The target is a class I SAM-dependent methyltransferase from Helicobacter, possibly just one domain of the protein.

Target sequence: MRVRGGGAFRETSINTWKSSFNYDVEFKQRSQILLDLLSQEEKKNLRSVLDLGCGIQYFKDVLRENGLAPIYCGVDLYPHKEDNILCDFNKGEFPNFSKQGFDLIVCAGLFEYIVDLQGLVNKICALSPNHILCSYNFDGISLQNSIWVNRLDQKSLFNLFFLNDYYLNDYKTHRRNNPTGYFLFCKKEKMGR

The starting design is a 63-residue minibinder: MELSKKEDQKKANEIYDAFEKVVKDPDTTKEDFDALVKKQEAEVAGNEILRILLAVLVKIFGQ

In silico complex, binder last:
């Protein structure tokens, strides 16, 4: 059982990570699945997007291909796009966004690499976005070769957000052959859209 | 305030557990699923967050 792109993330070396940033159609498809969790009205009302763990900015490309052009800010460990804000979440770093708000925060293929995931989710929710989109792979298929540093079940993932008053508002999961879930959380004031 | 949130979280977890058990059981019938939904609706009727959460789970699993 394996998402095609997941194999590249099993190898944590800097060289493997750099080579996995070639355009992978499955990482682009993941971003489209996430965008599709938003309603058409929610999409059209997007003004600003923060993309955490953005890589080569697949989500920006998906926004553009869907006719959307919000203000976009990408944050990643590596500068695979010139305008990525460089940040290592595992060192407790988080960019200072006191001058900018975001309607949407996206975390595609990020959480599996974060040692203090509750701490990161707390920081994300403290930015008070209307919506949070994230993916999570629930299958530690090979712990011996896995680069993932946590193994949450769905309930444990949801509880990270519940403690911050962000609640599940939609999700999609694949067949048993693809253990990745795709989740939309919204702040309490936006419940019942 | 904080205790009420912890109580809500505990109830949310019980709802997640109940749905997971029913959805993963290959012997579960549509009637079993509908009974779970009806029971949970009654238990969360006075709680807007839990009511909406239940509706999300029904949308995802109920078809």

The site on the target combines a helical face, carrying Gln154, Lys155, Phe158, Asn159 and Phe162, with a strand running from Tyr167 to Tyr171. Asp165 lies in the loop between them, and Lys188 and Met191 also line the site. Throughout, three-digit positions belong to the target and smaller numbers to the binder.

The binder's first helix lies along the helical face, while its third helix follows the strand. All structures and outcomes here are computed, and nothing about binding has been measured.

What happens when Val56Thr puts a hydroxyl into the third helix? Predicted binding is about the same, so the starting design remains the running best. Valine rests against the target's Leu168 and Asn169, whereas threonine keeps only Asn169. The two side chains have similar branched shapes, which may be why the exchange matters so little.

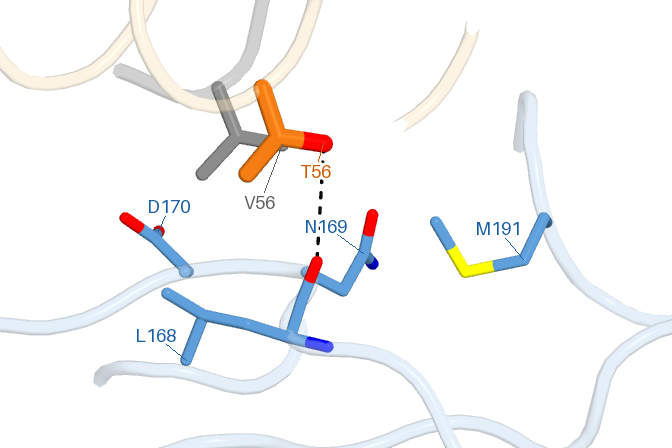
Val56Thr near Leu168, Asn169 and Asp170, with the old side chain in gray, the new one in orange and target residues in blue. Each close-up shows one of several predicted models, with close polar atoms joined by dashes; the text counts only contacts that most of the models share.

How does Lys5Ser, in the first helix, fare? It is predicted to strengthen binding greatly and becomes the running best. Lysine forms a salt bridge with Asp165 and a hydrogen bond to the Leu163 backbone; serine instead hydrogen-bonds to Asp165. Nearby, binder Gln9 gains hydrogen bonds to Asp165 and the Phe162 backbone, and Asp8 trades contact with Phe162 for a salt bridge to Lys188. The shorter side chain may let its neighbors settle into a better polar network.

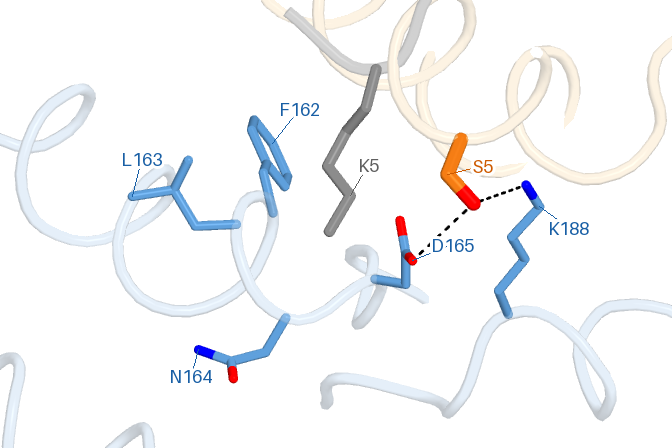
Lys5Ser beside the target's Phe162, Leu163, Asp165 and Lys188.

What comes of combining Glu48Asp, Ile52Tyr and Val56Asn in the third helix? The variant underperforms badly in silico. In the running best, Glu48 grazes Gly192, Ile52 lies against Asn169 and Met191, and Val56 covers the strand from Leu168 to Tyr171. The variant has no reliably modelled placement, so crowding by tyrosine or poorer packing by asparagine remains conjecture.

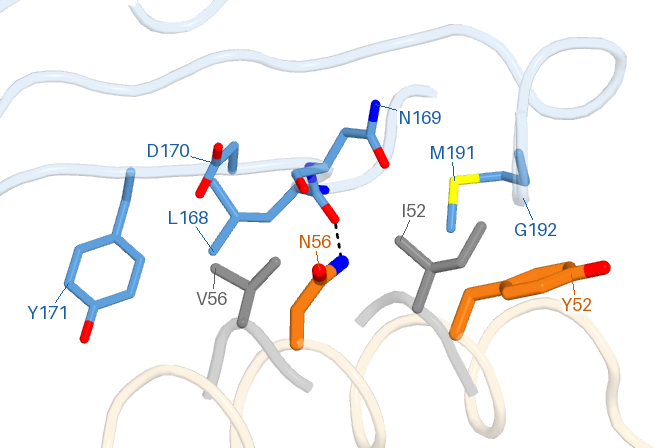
Val56Asn and Ile52Tyr with target residues Leu168 to Tyr171, Met191 and Gly192.

What does Tyr16Thr do in the first helix? It is expected to reduce affinity sharply. Tyrosine lies against Gln154, Lys155 and Phe158 and hydrogen-bonds to Gln154. With threonine, no convincing complex emerges. Both residues carry a hydroxyl, so the ring's reach and broad surface are probably what is missed.

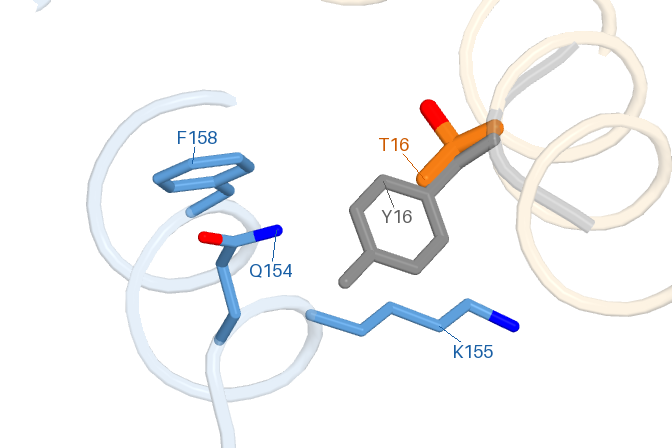
Tyr16Thr, laid onto the earlier design's pose, beside the target's Gln154, Lys155 and Phe158.

How do Ser4Thr, in the opening loop, and Gln9Lys and Val22Leu, in the first helix, work together? The predicted effect is strongly negative, and the binder's position becomes uncertain. Ser4 only brushes Lys188 and Val22 has no lasting target contact, but Gln9 hydrogen-bonds with Phe162, Asp165 and Tyr167. Disturbing that network is a plausible cause, though this trial does not isolate it.

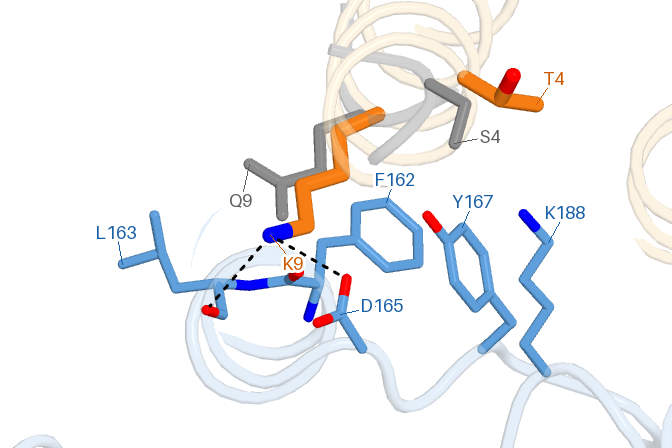
Gln9Lys and Ser4Thr near the target's Phe162, Asp165, Tyr167 and Lys188.

What if Glu48Met alone removes a charge from the third helix? Binding is predicted to weaken greatly, with no dependable arrangement of the two chains. Glutamate hardly reaches the target's Gly192, so its contacts do not explain the result.

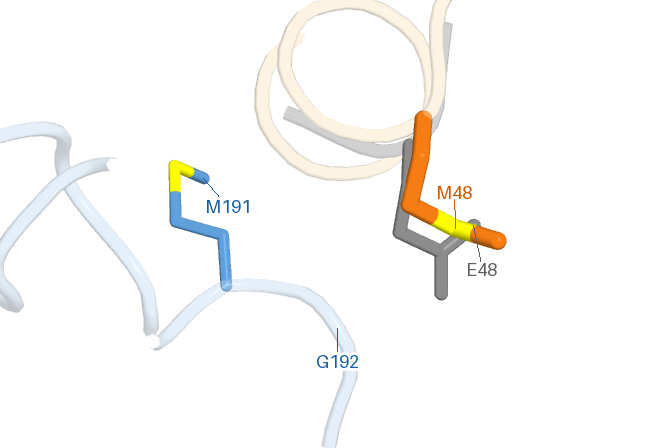
Glu48Met beside the target's Met191 and Gly192.

Where do Asp8Ala, Asn13His and Val56Asn lead, spread over both contacting helices? The design is far inferior by the score and cannot be placed with confidence. The changes remove the charge that pairs with Lys188, replace the amide that hydrogen-bonds to Asn159, and put a polar group where valine covers the strand. Val56Asn has now appeared in two poor variants, but always in company, so its own cost is unknown.

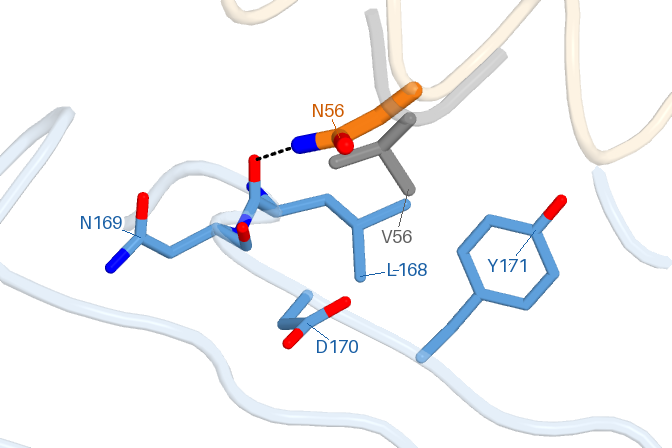
Val56Asn with the target's Leu168, Asn169, Asp170 and Tyr171.

What is the effect of Gln63Leu at the binder's tail? Expected affinity is essentially unchanged, and the change is not kept. Glutamine only skims Tyr171 and Thr173, and leucine finds no steady partner, so little seems to be lost or gained.

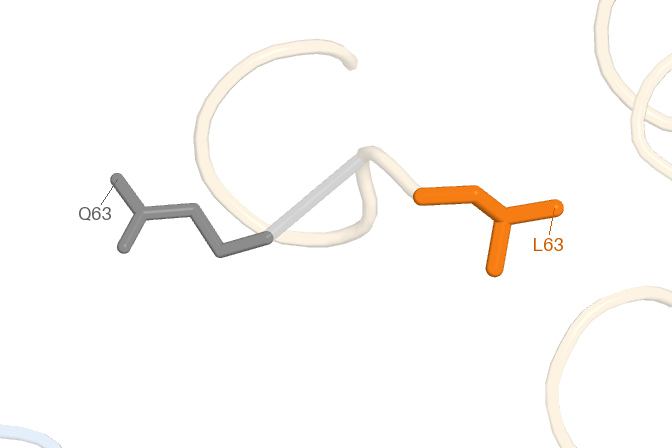
Gln63Leu, with the old binder laid onto the new pose.

How does the third helix take Ile60Thr? The change is expected to reduce affinity substantially. Isoleucine sits against the rings of Phe158 and Tyr171, while the threonine variant yields no trustworthy complex. A smaller, more polar side chain probably covers this aromatic patch less well.

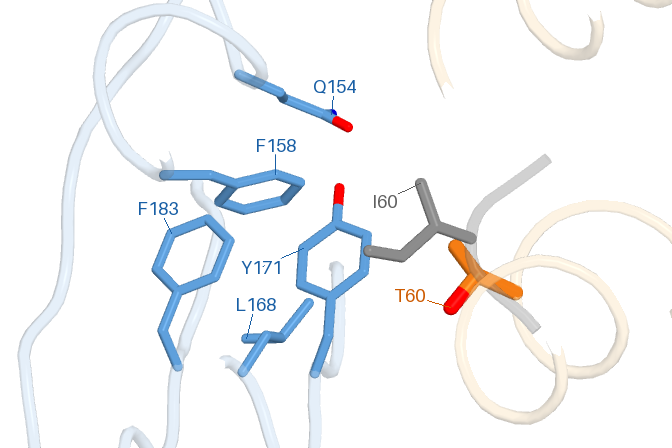
Ile60Thr among the target's Phe158, Leu168, Tyr171 and Phe183.

What follows from Asp8Ile in the first helix with Ile52Val and Val56Thr in the third? This combination far outperforms the running best in silico, and all three changes are carried forward alongside Ser5. Position 8 gives up its salt bridge to Lys188 and lays a hydrophobic side chain against Tyr167. Val52 retains the contacts with Asn169 and Met191. Thr56 still spans Leu168 to Tyr171 and adds a hydrogen bond to the Asn169 backbone.

Both new interactions look chemically suitable, but no single change can take the credit. Val56Thr alone makes no appreciable difference in the starting design, so any benefit from it presumably depends on its surroundings.

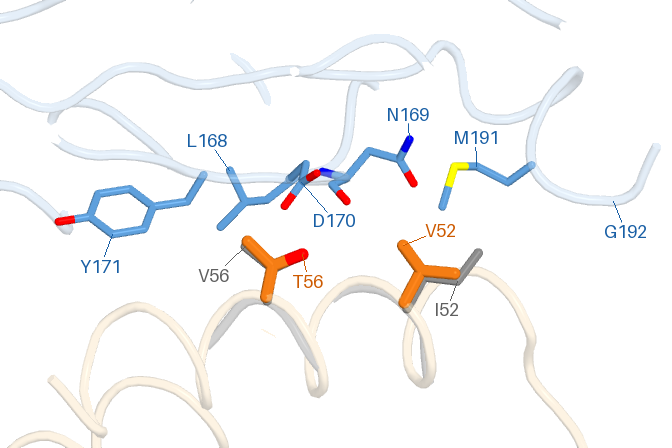
Val56Thr and Ile52Val beside target residues Leu168 to Tyr171 and Met191.

How does this new running best respond to Asn13Val, Asp25Asn and Leu53Gln? The predicted effect is heavily negative. In the first helix, Val13 touches Phe162 but loses asparagine's contact with Lys155 and its hydrogen bond to Asn159. In the third, Gln53 stays against Phe162 and adds a hydrogen bond to the Leu168 backbone. Loop position 25 remains off the interface. The lost bond, or the cost of burying an amide beside a phenyl ring, may outweigh the bond gained.

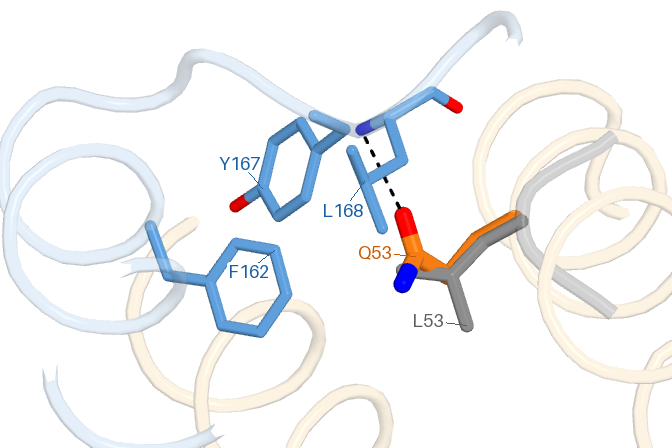
Leu53Gln near the target's Phe162, Tyr167 and Leu168.

What about Asp25Asn with Val52Thr and Gln63Ser? The variant is about level by the score, and the running best stands. Thr52 meets Asn169 and Met191 just as valine does, and Asn25 again has no steady target partner. Ser63 loses the packing and hydrogen bond that Gln63 now makes with Tyr171, suggesting that this tail contact is dispensable.

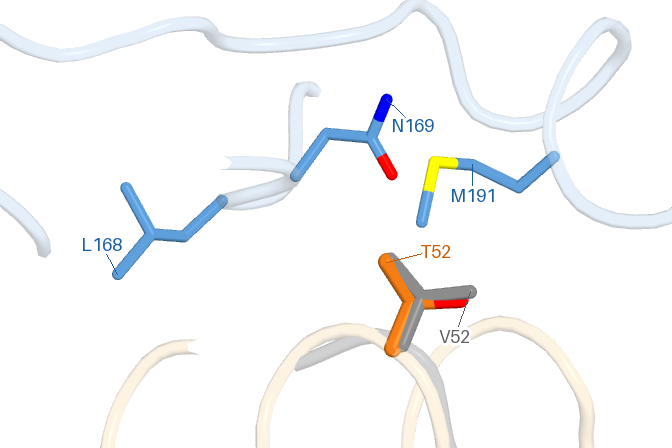
Val52Thr with the target's Leu168, Asn169 and Met191.

What do Asp17Lys, Val52Met and Ile60Gly do together? They are predicted to weaken binding severely, leaving the bound arrangement unresolved. Asp17, in the first helix, forms a salt bridge with Lys155, which a lysine would tend to repel. Glycine removes the side chain covering Phe158 and Tyr171, and methionine adds length where valine meets Asn169 and Met191. Any of these could contribute.

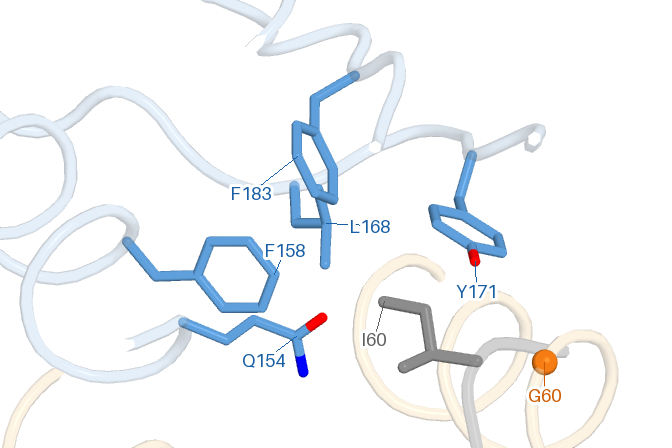
Ile60Gly, laid onto the earlier design's pose, near the target's Phe158, Tyr171 and Phe183.

What happens when Tyr16Leu, Ile49Trp and Ile60Tyr redistribute the binder's aromatic rings? The design underperforms by a wide margin in silico. Leu16 keeps Lys155 and Phe158 and reaches Phe162, but loses Gln154. Trp49, in the third helix, leaves Tyr167 and hydrogen-bonds to the Lys188 backbone. Tyr60 extends to Gln154, Thr173 and Phe183, with hydrogen bonds to Gln154 and, through backbone, Tyr171. Meanwhile, binder Gln9, Asn13 and Val52 each lose some packing, so the larger rings may gain their contacts at the expense of the overall fit.

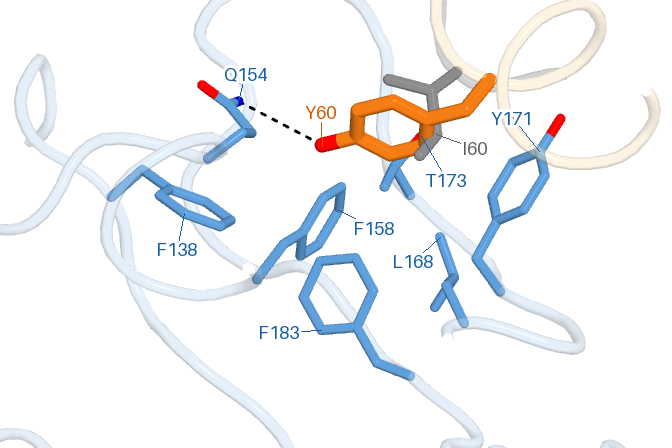
Ile60Tyr among the target's Gln154, Phe158, Tyr171, Thr173 and Phe183.

How do Glu2Ile, Tyr16Ser and Glu48Leu compare with the running best? They are expected to reduce affinity greatly, and no clear binding position emerges. Glu2, in the opening loop, has no stable target contact, and Glu48 only brushes Met191. Losing the tyrosine ring from Gln154, Lys155 and Phe158 is a natural suspect, but replacing Glu48 is also costly in an earlier trial, so the cause may be shared.

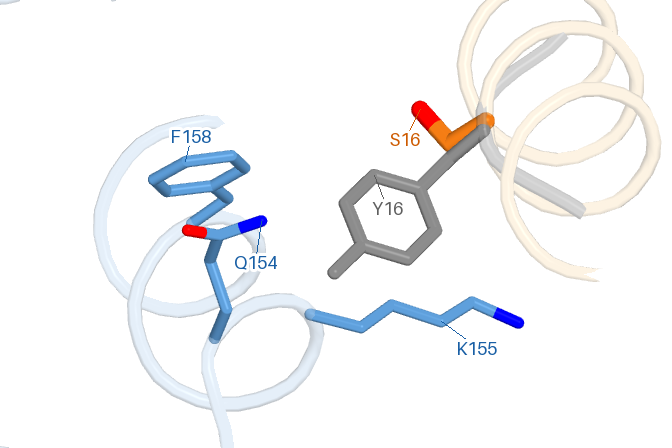
Tyr16Ser, laid onto the earlier design's pose, with the target's Gln154, Lys155 and Phe158.

What results from Val52Trp, Leu53Met and Lys59Arg along the third helix? The variant is far inferior by the score. Trp52 leaves Asn169 and lies along Met191, Gly192 and Arg193. Met53 keeps Phe162 and adds Tyr167, while Arg59 preserves the salt bridge to Asp170 and gains packing and a backbone hydrogen bond with Tyr171. Binder Thr56 loses its own contact with Tyr171. Extra bulk may unsettle the helix on the strand, although the contacts do not clearly explain so large a drop.

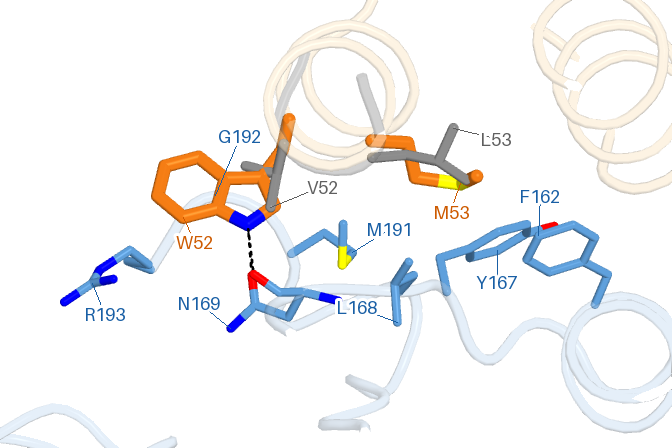
Val52Trp and Leu53Met near the target's Phe162, Tyr167, Asn169 and Met191 to Arg193.

The best design overall carries Lys5Ser, Asp8Ile, Ile52Val and Val56Thr. Its interface is confidently modelled, and together these changes are expected to enhance affinity greatly over the start.

Final sequence: MELSSKEIQKKANEIYDAFEKVVKDPDTTKEDFDALVKKQEAEVAGNEILRVLLATLVKIFGQ

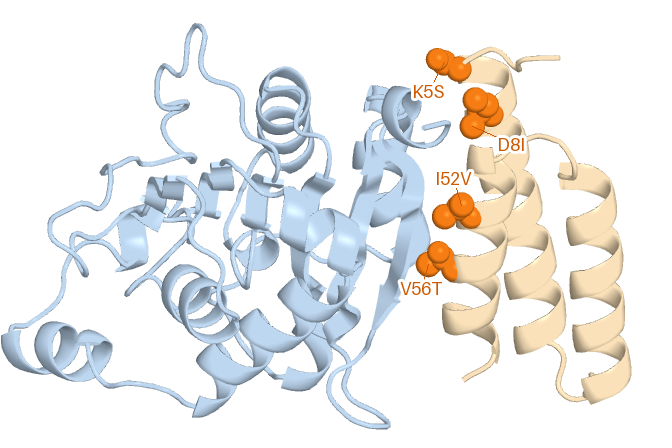
The whole final complex, with the target in pale blue, the binder in pale orange and the side chains that differ from the start as orange spheres.

Against this target, the predictions favor a binder that covers the aromatic side chains and places polar partners around them. On the first helix, that means a small hydrogen-bonding residue at position 5 for Asp165, and tyrosine at 16 for Gln154, Lys155 and Phe158, both supported by single changes. Combined changes suggest, less firmly, a hydrophobic residue at 8 against Tyr167, glutamine at 9 for the Phe162 backbone, asparagine at 13 for Asn159, and an acid at 17 opposite Lys155.

On the third helix, the predictions favor moderately sized aliphatic residues: most clearly Ile60 against Phe158 and Tyr171, and more tentatively Ile49 against Tyr167 and Leu53 against Phe162. Compact, branched valine or threonine suits positions 52 and 56 along the strand, and Lys59 supplies a positive partner for Asp170. Glu48 is worth keeping despite its slight contact, while position 63 tolerates substitution.

The predictions argue against small polar replacements for Tyr16 or Ile60, and against combinations that load the third helix with large rings, even when those rings make new contacts.